# Nanobody mutations against a polymerase nucleotidyl transferase domain

The target is a polymerase nucleotidyl transferase domain-containing protein from Eubacteriales, possibly a single domain of it.

Target sequence: MPQTSNRVNEIVRQYLSALSQNGVPIQAAYLFGSQAKGTAGPYSDIDLIVISKAFKDMPQWRRWEILGDALAEVMEPIEVRGYTPEEIDQAQKQRAGFLYEILSGPETVEYRL

Starting nanobody, numbered sequentially along the chain: QVQLQESGGGLVQPGGSLRLSCAASGFTISDYAMGWFRQAPGKEREFVAASPGGLGRTNYADSVKGRFTISTDNAKNTVYLQMNSLNSGDTAVYYCAATTAFSPKLIRQSSYDYWGQGTQVTVSS

Structure prediction before any mutation:
């Protein structure tokens, strides 16, 4: 019984560490989807949102490069989105949309750094 | 608001070709990863093709690899699916989808945030 939630937590922290080592300061991260809900199957991806000031004024293709470089180092089935703290704040103020629904979800797991 | 509109579906004979278009409005497609899915009657929606952003490579379902090609035209803000050598197993409603997520393959429908209405492709036997 030990390590199912612990394994996913270790993978998430490995990924966040890889981003940090690559010069991407992490303000927060959120685990959502089937892993957070406890409905994951043996082949389920890890759904992650990463919050970093480093993404400020950065086009999406550049964010993907940064996120993908770290993913290649960890080699786990992570699906990840990157946002700035300001984008998160704006989503919370709007109280609508995909990002807001994830952030307000009762099963969403927050990682603070 | 983000909107996706598919077109180009229709009736085609086995061995024929069609090109589906997905016009995007409310966003710039170069800021998104784009994908195509399909749903045959009585079956679950399944992955067809994805053009992941950044360093990701185009990805195809095994059943369409070598026959289908996903591409984009940034000037027209449109993503395409070129479908060649069609057979009856390709009959389905085809959906365009968009996401800001990154993963190497983007094969899950849950990965996609925005969806089109779908366009019917029918391959006559």
């Amino acid at each position: 019984m030990p390590q199912t939630s612990n394994r996913v937590n270790e993978i998430v922290r490995q990924y966040l560490s890889a981003l940090s080592q690559n010069g991407v300061p992490i303000q927060a991260a959120y685990l959502f989807g089937s892993q957070a809900k406890g409905t994951a199957g043996p082949y389920s991806d890890i759904d992650l949102i990463v919050i970093s000031k480093a993404f400020k004024d950065m086009p999406q293709w550049r964010r993907w490069e940064i996120l993908g470089d770290a993913l290649a180092e960890v080699m786990e089935p992570i699906e990840v989105r990157g946002y700035t703290p300001e984008e998160i704040d704006q989503a919370q103020k709007q109280r609508a949309g995909f990002l807001y629904e994830i952030l307000s979800g009762p099963e969403t797991v927050e990682y603070r750094l | 608001q983000v909107q996706l509109q598919e077109s180009g579906g229709g009736l085609v004979q086995p061995g024929g070709s069609l090109r589906l278009s997905c016009a995007a409005s409310g966003f710039t497609i170069s800021d998104y990863a784009m994908g195509w899915f399909r749903q045959a009657p009585g079956k679950e929606r399944e992955f067809v093709a994805a053009s992941p952003g950044g360093l990701g490579r185009t990805n195809y379902a095994d059943s369409v690899k070598g026959r289908f090609t996903i591409s984009t035209d940034n000037a027209k803000n449109t993503v395409y699916l070129q479908m060649n050598s069609l057979n009856s197993g390709d009959t389905a409603v085809y959906y365009c989808a968009a996401t800001t997520a990154f993963s190497p393959k983007l094969i899950r429908q849950s990965s996609y945030d925005y969806w089109g209405q779908g366009t019917q492709v029918t391959v006559s036997s």

Every structure and every verdict on binding here comes from computational prediction, not measurement.

## T100Q

What happens when threonine becomes glutamine in CDR3? The variant outperforms the starting design in silico and becomes the incumbent. Like Thr100, Gln100 hydrogen bonds to the target's Tyr83 and, through its backbone, to Trp64. It also packs against target Gln60, so the gain probably comes from extra reach with no loss of polar bonding.

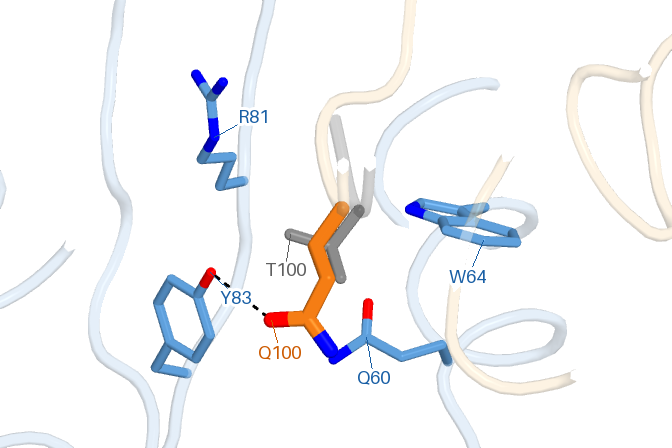
T100Q near target Gln60, Trp64 and Tyr83, with the old side chain gray, the new one orange and target residues blue. Dashes in these pictures mark polar contacts in a single prediction; the description keeps to bonds found in a majority of the models.

## A33N

How does asparagine compare with alanine in CDR1? It outperforms the incumbent in silico, and A33N joins T100Q. Ala33 only grazes the target's Trp64, whereas the larger Asn33 rests against it, plausibly covering more of the broad indole ring.

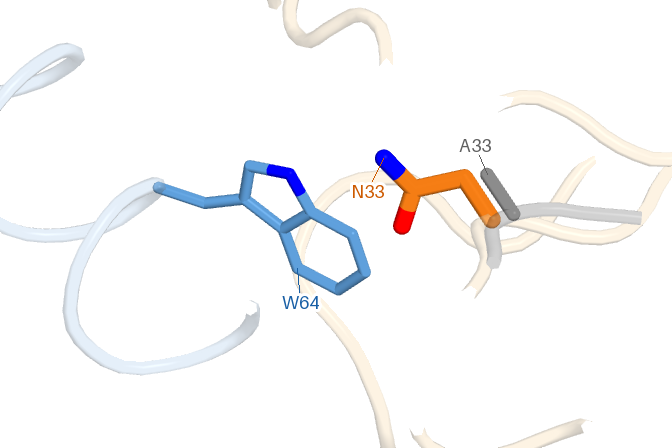
A33N beside target Trp64.

## N33G, L106G and R108G

What follows from three glycines across CDR1 and CDR3? The variant underperforms badly in silico and is dropped. No reliable complex is predicted. In the incumbent, Asn33 packs on target Trp64, Leu106 brushes Glu79, and Arg108 forms salt bridges with Asp45, Asp47 and Glu79. Glycine removes all three side chains and loosens the backbone, but this variant cannot apportion the blame.

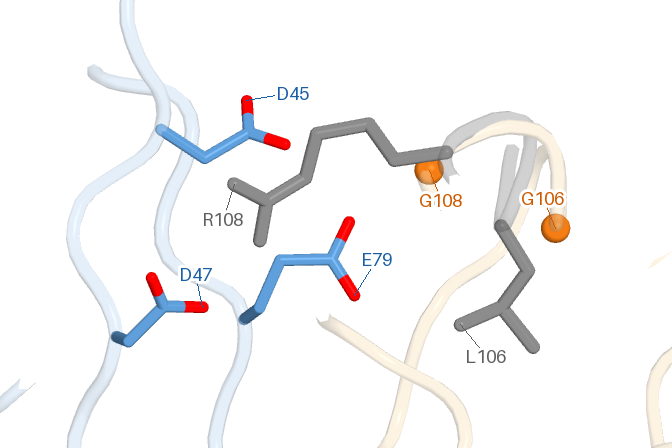
R108G and L106G with target Asp45, Asp47 and Glu79.

## D113Y

Can tyrosine replace aspartate in CDR3? In silico this variant underperforms by a wide margin, leaving the incumbent in place. Asp113 forms a salt bridge with the target's Arg81 and packs against Phe98. Tyrosine might suit an aromatic neighbor, but it is bulky and uncharged, which may be why the model finds no convincing pose.

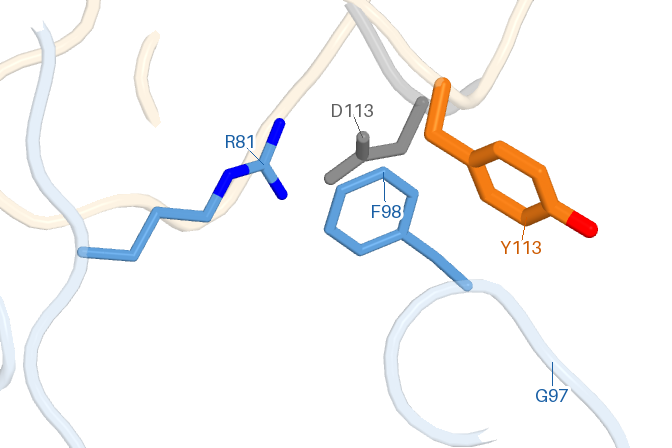
D113Y laid onto the earlier design's pose, near target Arg81 and Phe98.

## T99V

Does valine serve for threonine in CDR3? The variant underperforms severely in silico and is discarded. Thr99 hydrogen bonds to target Arg81. Valine has almost the same shape, with a methyl in place of the hydroxyl, so the loss of a dependable pose suggests that the polar group matters.

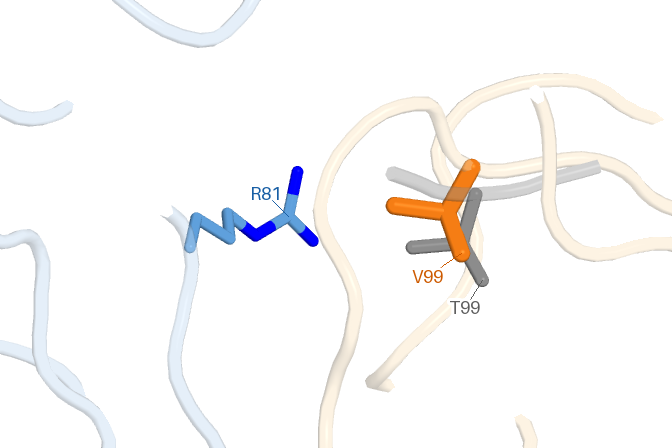
T99V laid onto the earlier design's pose, beside target Arg81.

## Y32D, N33E and D113G

What do two acids in CDR1 and a glycine in CDR3 produce? The combination heavily underperforms the incumbent in silico and is set aside. Its placement on the target is uncertain. The mutations alter Tyr32 and Asn33, which respectively skim and pack on target Trp64, and remove Asp113's salt bridge to Arg81. That last loss echoes D113Y, though the CDR1 changes could also contribute.

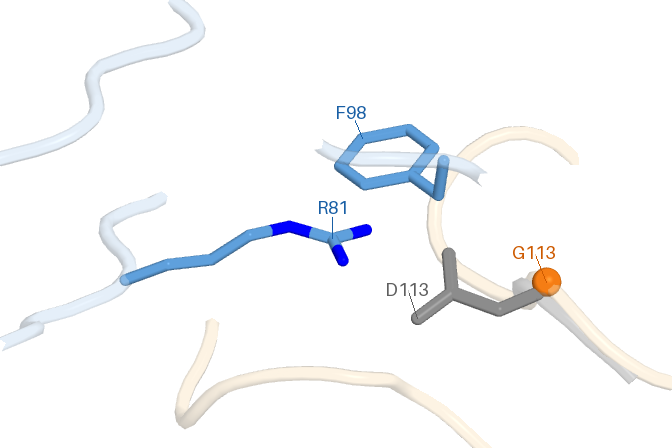
D113G laid onto the earlier design's pose, near target Arg81 and Phe98.

## S103N, P104Y and Q109E

How do these three CDR3 mutations fare together? They outperform the incumbent in silico, and all three are carried forward. Pro104 merely brushes target Leu71, but Tyr104 packs against Gly68 and hydrogen bonds to its backbone. Having no side chain, a helical glycine leaves room for a ring to lie close.

Ser103's packing on target Glu79 gives way to light contacts from Asn103 with Asp45, Leu71, Ile78 and Glu79. Neither Gln109 nor Glu109 touches the target consistently. The new ring is a tempting explanation, but no single mutation can be credited.

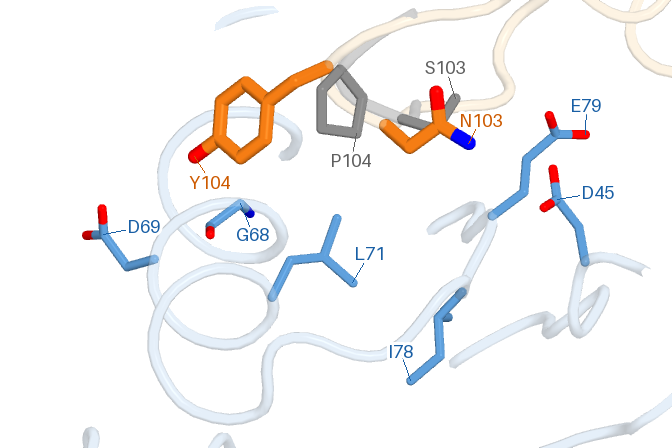
S103N and P104Y among target Asp45, Gly68, Leu71, Ile78 and Glu79.

## A101W

What comes of exchanging alanine for tryptophan in CDR3? The result underperforms drastically in silico, so alanine stays. Ala101 fits against Glu79 and Arg81 on a target strand, and the adjacent binder Phe102 pairs backbone to backbone with target Val80. So close an approach probably leaves no space for an indole, and no credible complex emerges.

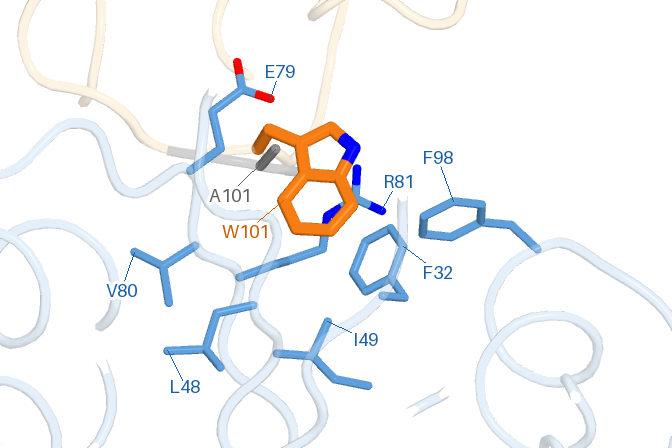
A101W with target Glu79, Val80, Arg81 and Phe98.

## N103H

Is histidine a match for asparagine in CDR3? It underperforms in silico, and the incumbent stands. His103 packs on target Glu79, replacing Asn103's scattered light contacts. Meanwhile, binder Tyr104 shifts its packing from target Gly68 to Leu71. The bulkier ring may nudge the loop out of its preferred position.

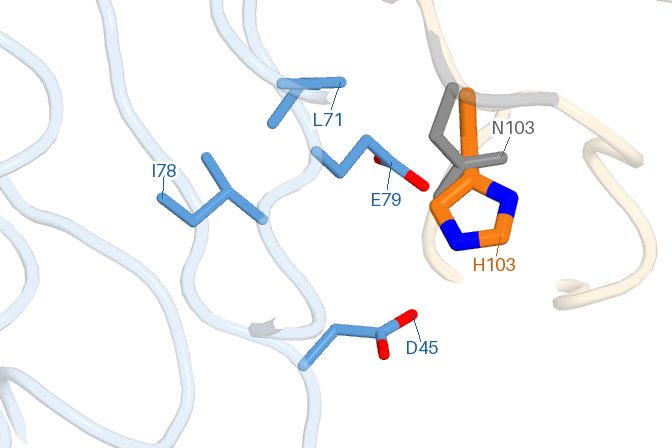
N103H near target Asp45, Leu71, Ile78 and Glu79.

## Y32F, Q100K and R108I

Where does one CDR1 mutation with two in CDR3 lead? This variant greatly underperforms in silico and is not kept. The model cannot place it with confidence. Tyr32, only lightly touching target Trp64, loses its hydroxyl. Lysine replaces the Gln100 that bonds to target Tyr83, bringing positive charge near Arg81, and isoleucine cannot make Arg108's salt bridges. Either CDR3 change could be costly, but they are not separated here.

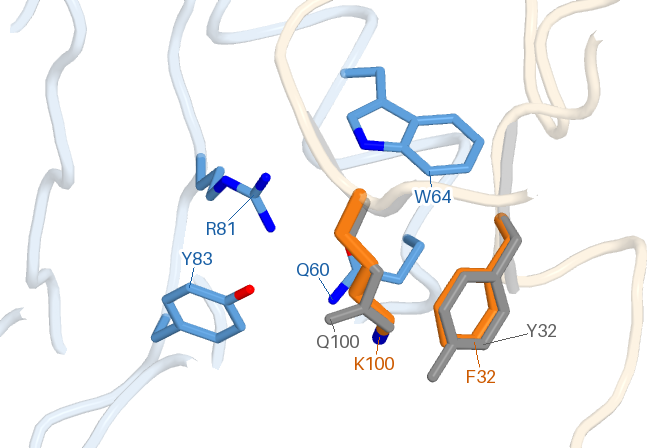
Q100K and Y32F laid onto the earlier design's pose, with target Gln60, Trp64, Arg81 and Tyr83.

## Y104F

What is this CDR3 tyrosine's hydroxyl worth? The variant performs about level with the incumbent in silico, and tyrosine is retained. Phe104 gives up the hydrogen bond to target Gly68 but packs on Gly68, Leu71 and Ala72, while binder Asn103 gains a hydrogen bond to Glu79. These gains may offset the loss, suggesting that either ring suits this helix.

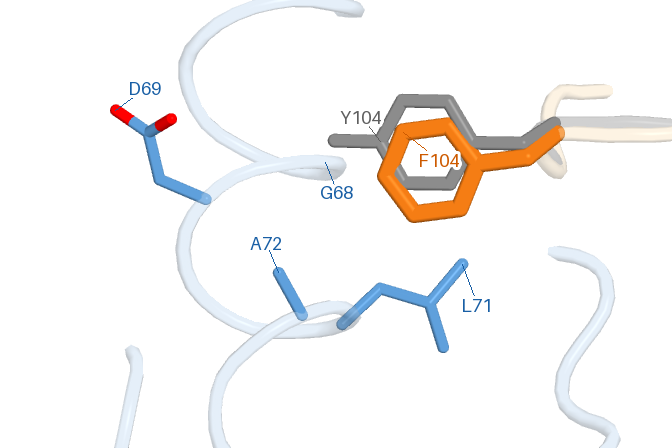
Y104F beside target Gly68, Leu71 and Ala72.

## Y104G, L106S and S111E

How does CDR3 respond to glycine, serine and glutamate together? In silico the variant underperforms sharply, and none of the mutations is adopted. No trustworthy pose is found. The ring on target Gly68 disappears, and Leu106, which grazes Glu79, becomes small and polar. Ser111, a hydrogen-bond partner of target Glu79, becomes an acid that could repel it. Their individual effects remain unresolved.

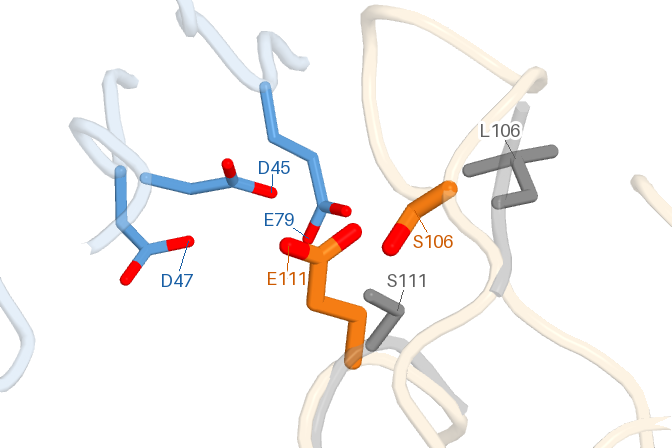
S111E and L106S laid onto the earlier design's pose, near target Asp45, Asp47 and Glu79.

## N33G

What does glycine do in CDR1 on its own? It underperforms by a large margin in silico, so Asn33 remains. Packing on target Trp64 dwindles to a faint touch, and binder Asn103's new hydrogen bond to Asp45 and packing on Glu79 do not compensate. Alongside A33N, this suggests that position 33 needs enough side chain to meet the tryptophan, though glycine's flexibility may add to the cost.

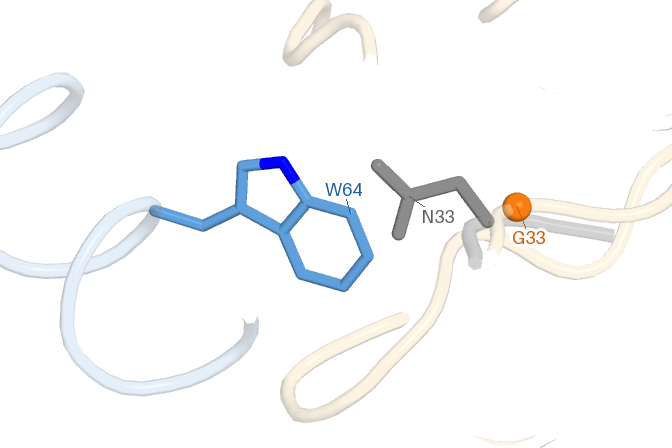
N33G beside target Trp64.

## R108Y

Can tyrosine stand in for arginine in CDR3? The variant substantially underperforms the incumbent in silico and is rejected. Arg108 lies against target Asp45 and pairs its positive charge with Asp45, Asp47 and Glu79. A neutral tyrosine cannot balance three clustered carboxylates, a likely reason that the predicted pose becomes unreliable.

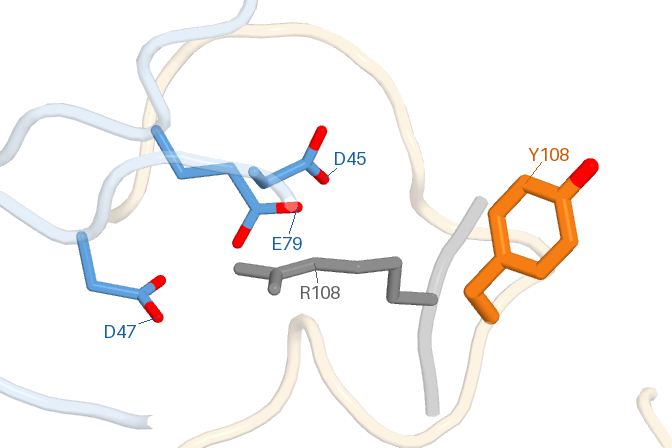
R108Y facing target Asp45, Asp47 and Glu79.

## R108I

What about isoleucine at the same position? It too underperforms severely in silico, and arginine is kept. Isoleucine offers the target's acidic cluster neither charge nor hydrogen bonds, and again no well-defined complex is predicted. With aromatic and aliphatic replacements both faring poorly, arginine's charge and reach appear to be what this site needs.

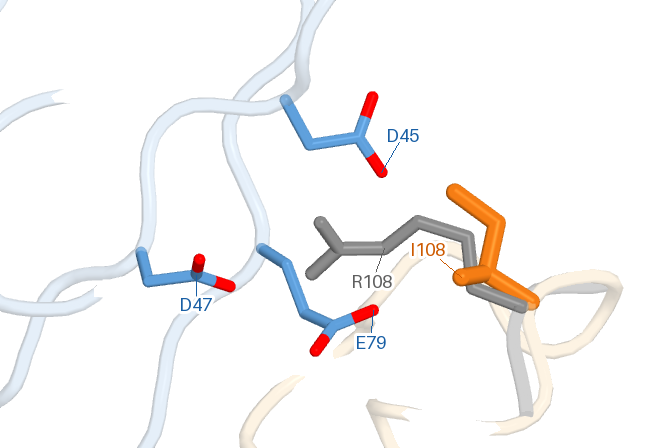
R108I laid onto the earlier design's pose, facing target Asp45, Asp47 and Glu79.

## Y32E

What changes when a CDR1 tyrosine becomes glutamate? The variant roughly ties in silico, so the incumbent holds. Both Tyr32 and Glu32 make only glancing contact with target Trp64. Tolerance of such different chemistry suggests a peripheral position, and makes residue 32 a less likely culprit in the earlier combinations.

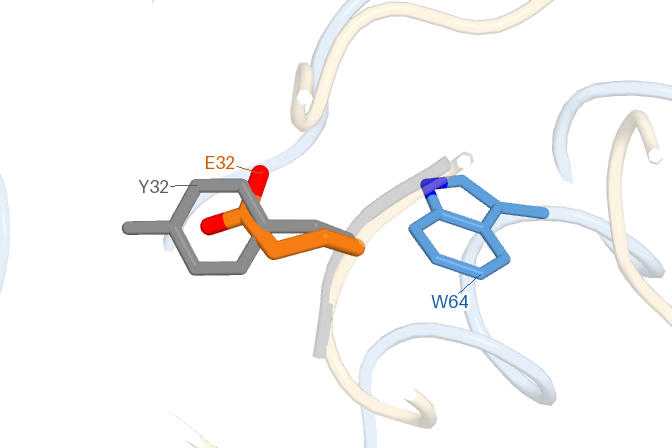
Y32E near target Trp64.

## N103V

How does valine fare in place of the CDR3 asparagine? It underperforms heavily in silico and is not adopted. Val103 packs on target Glu79, but binder Thr99 loses its hydrogen bond to Arg81, and Tyr104 loses both its bond and its packing at Gly68. Binder Tyr114 gains packing and a hydrogen bond at target Phe98, without rescuing the design. As with histidine, the substitution seems to displace the loop, here perhaps because branching restricts the backbone.

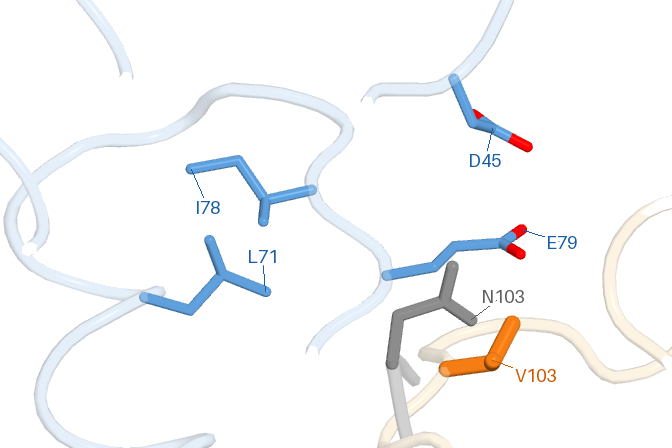
N103V near target Asp45, Leu71, Ile78 and Glu79.

## Y32L, F102Y and S111R

What results from leucine in CDR1 with tyrosine and arginine in CDR3? The variant underperforms by far in silico, and the incumbent is unchanged. Its pose cannot be predicted reliably. Tyr32 only skims target Trp64, but Phe102 nestles against Trp64, Gly68 and Leu71, where an added hydroxyl may fit poorly. Arginine could complement target Glu79, yet may be too large for Ser111's place near Arg81. No one mutation is shown to be responsible.

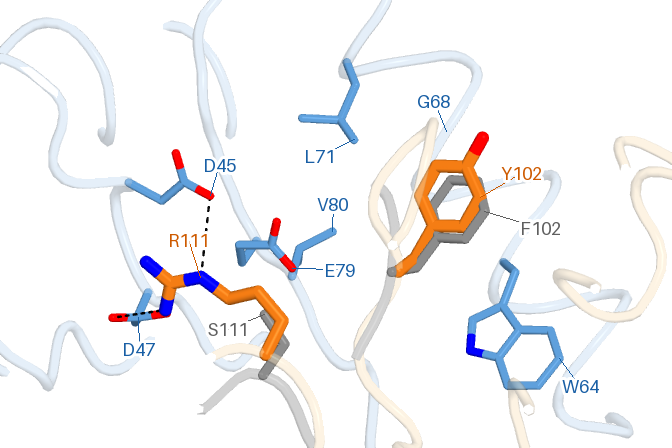
F102Y and S111R with target Trp64, Gly68, Leu71, Glu79 and Val80.

## What the target wants from a binder

The best design carries A33N, T100Q, S103N, P104Y and Q109E. It far outperforms the starting nanobody in silico, with a confidently predicted interface.

Its sequence: QVQLQESGGGLVQPGGSLRLSCAASGFTISDYNMGWFRQAPGKEREFVAASPGGLGRTNYADSVKGRFTISTDNAKNTVYLQMNSLNSGDTAVYYCAATQAFNYKLIRESSYDYWGQGTQVTVSS

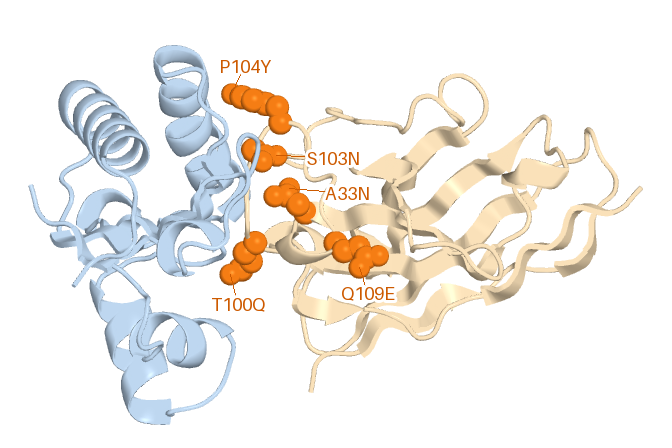
The final complex, with the target pale blue, the binder pale orange and side chains that differ from the start as orange spheres.

The predictions favor a CDR3 that complements the target's charges: Arg108 against the cluster of Asp45, Asp47 and Glu79, and Asp113 against Arg81. Small binder residues line the target strand, with Thr99 bonding to Arg81, Ser111 bonding to Glu79 and Arg81, and Ala101 fitting closely against both.

On the target's helical surface, they favor binder Phe102 against Trp64, Gly68 and Leu71, with its backbone paired to Val80, and either tyrosine or phenylalanine at 104 over Gly68. Binder Gln100 reaches Gln60 while bonding to Trp64 and Tyr83, Asn33 covers Trp64, and Leu55 of CDR2, never varied, packs on Trp61 and Glu65.

Binder position 32 appears tolerant, whereas 103 prefers asparagine to histidine or valine despite its light contacts. The predictions argue against removing the charge at 108 or 113, losing the hydroxyl at 99, adding a bulky ring at 101, or cutting 33 down to glycine.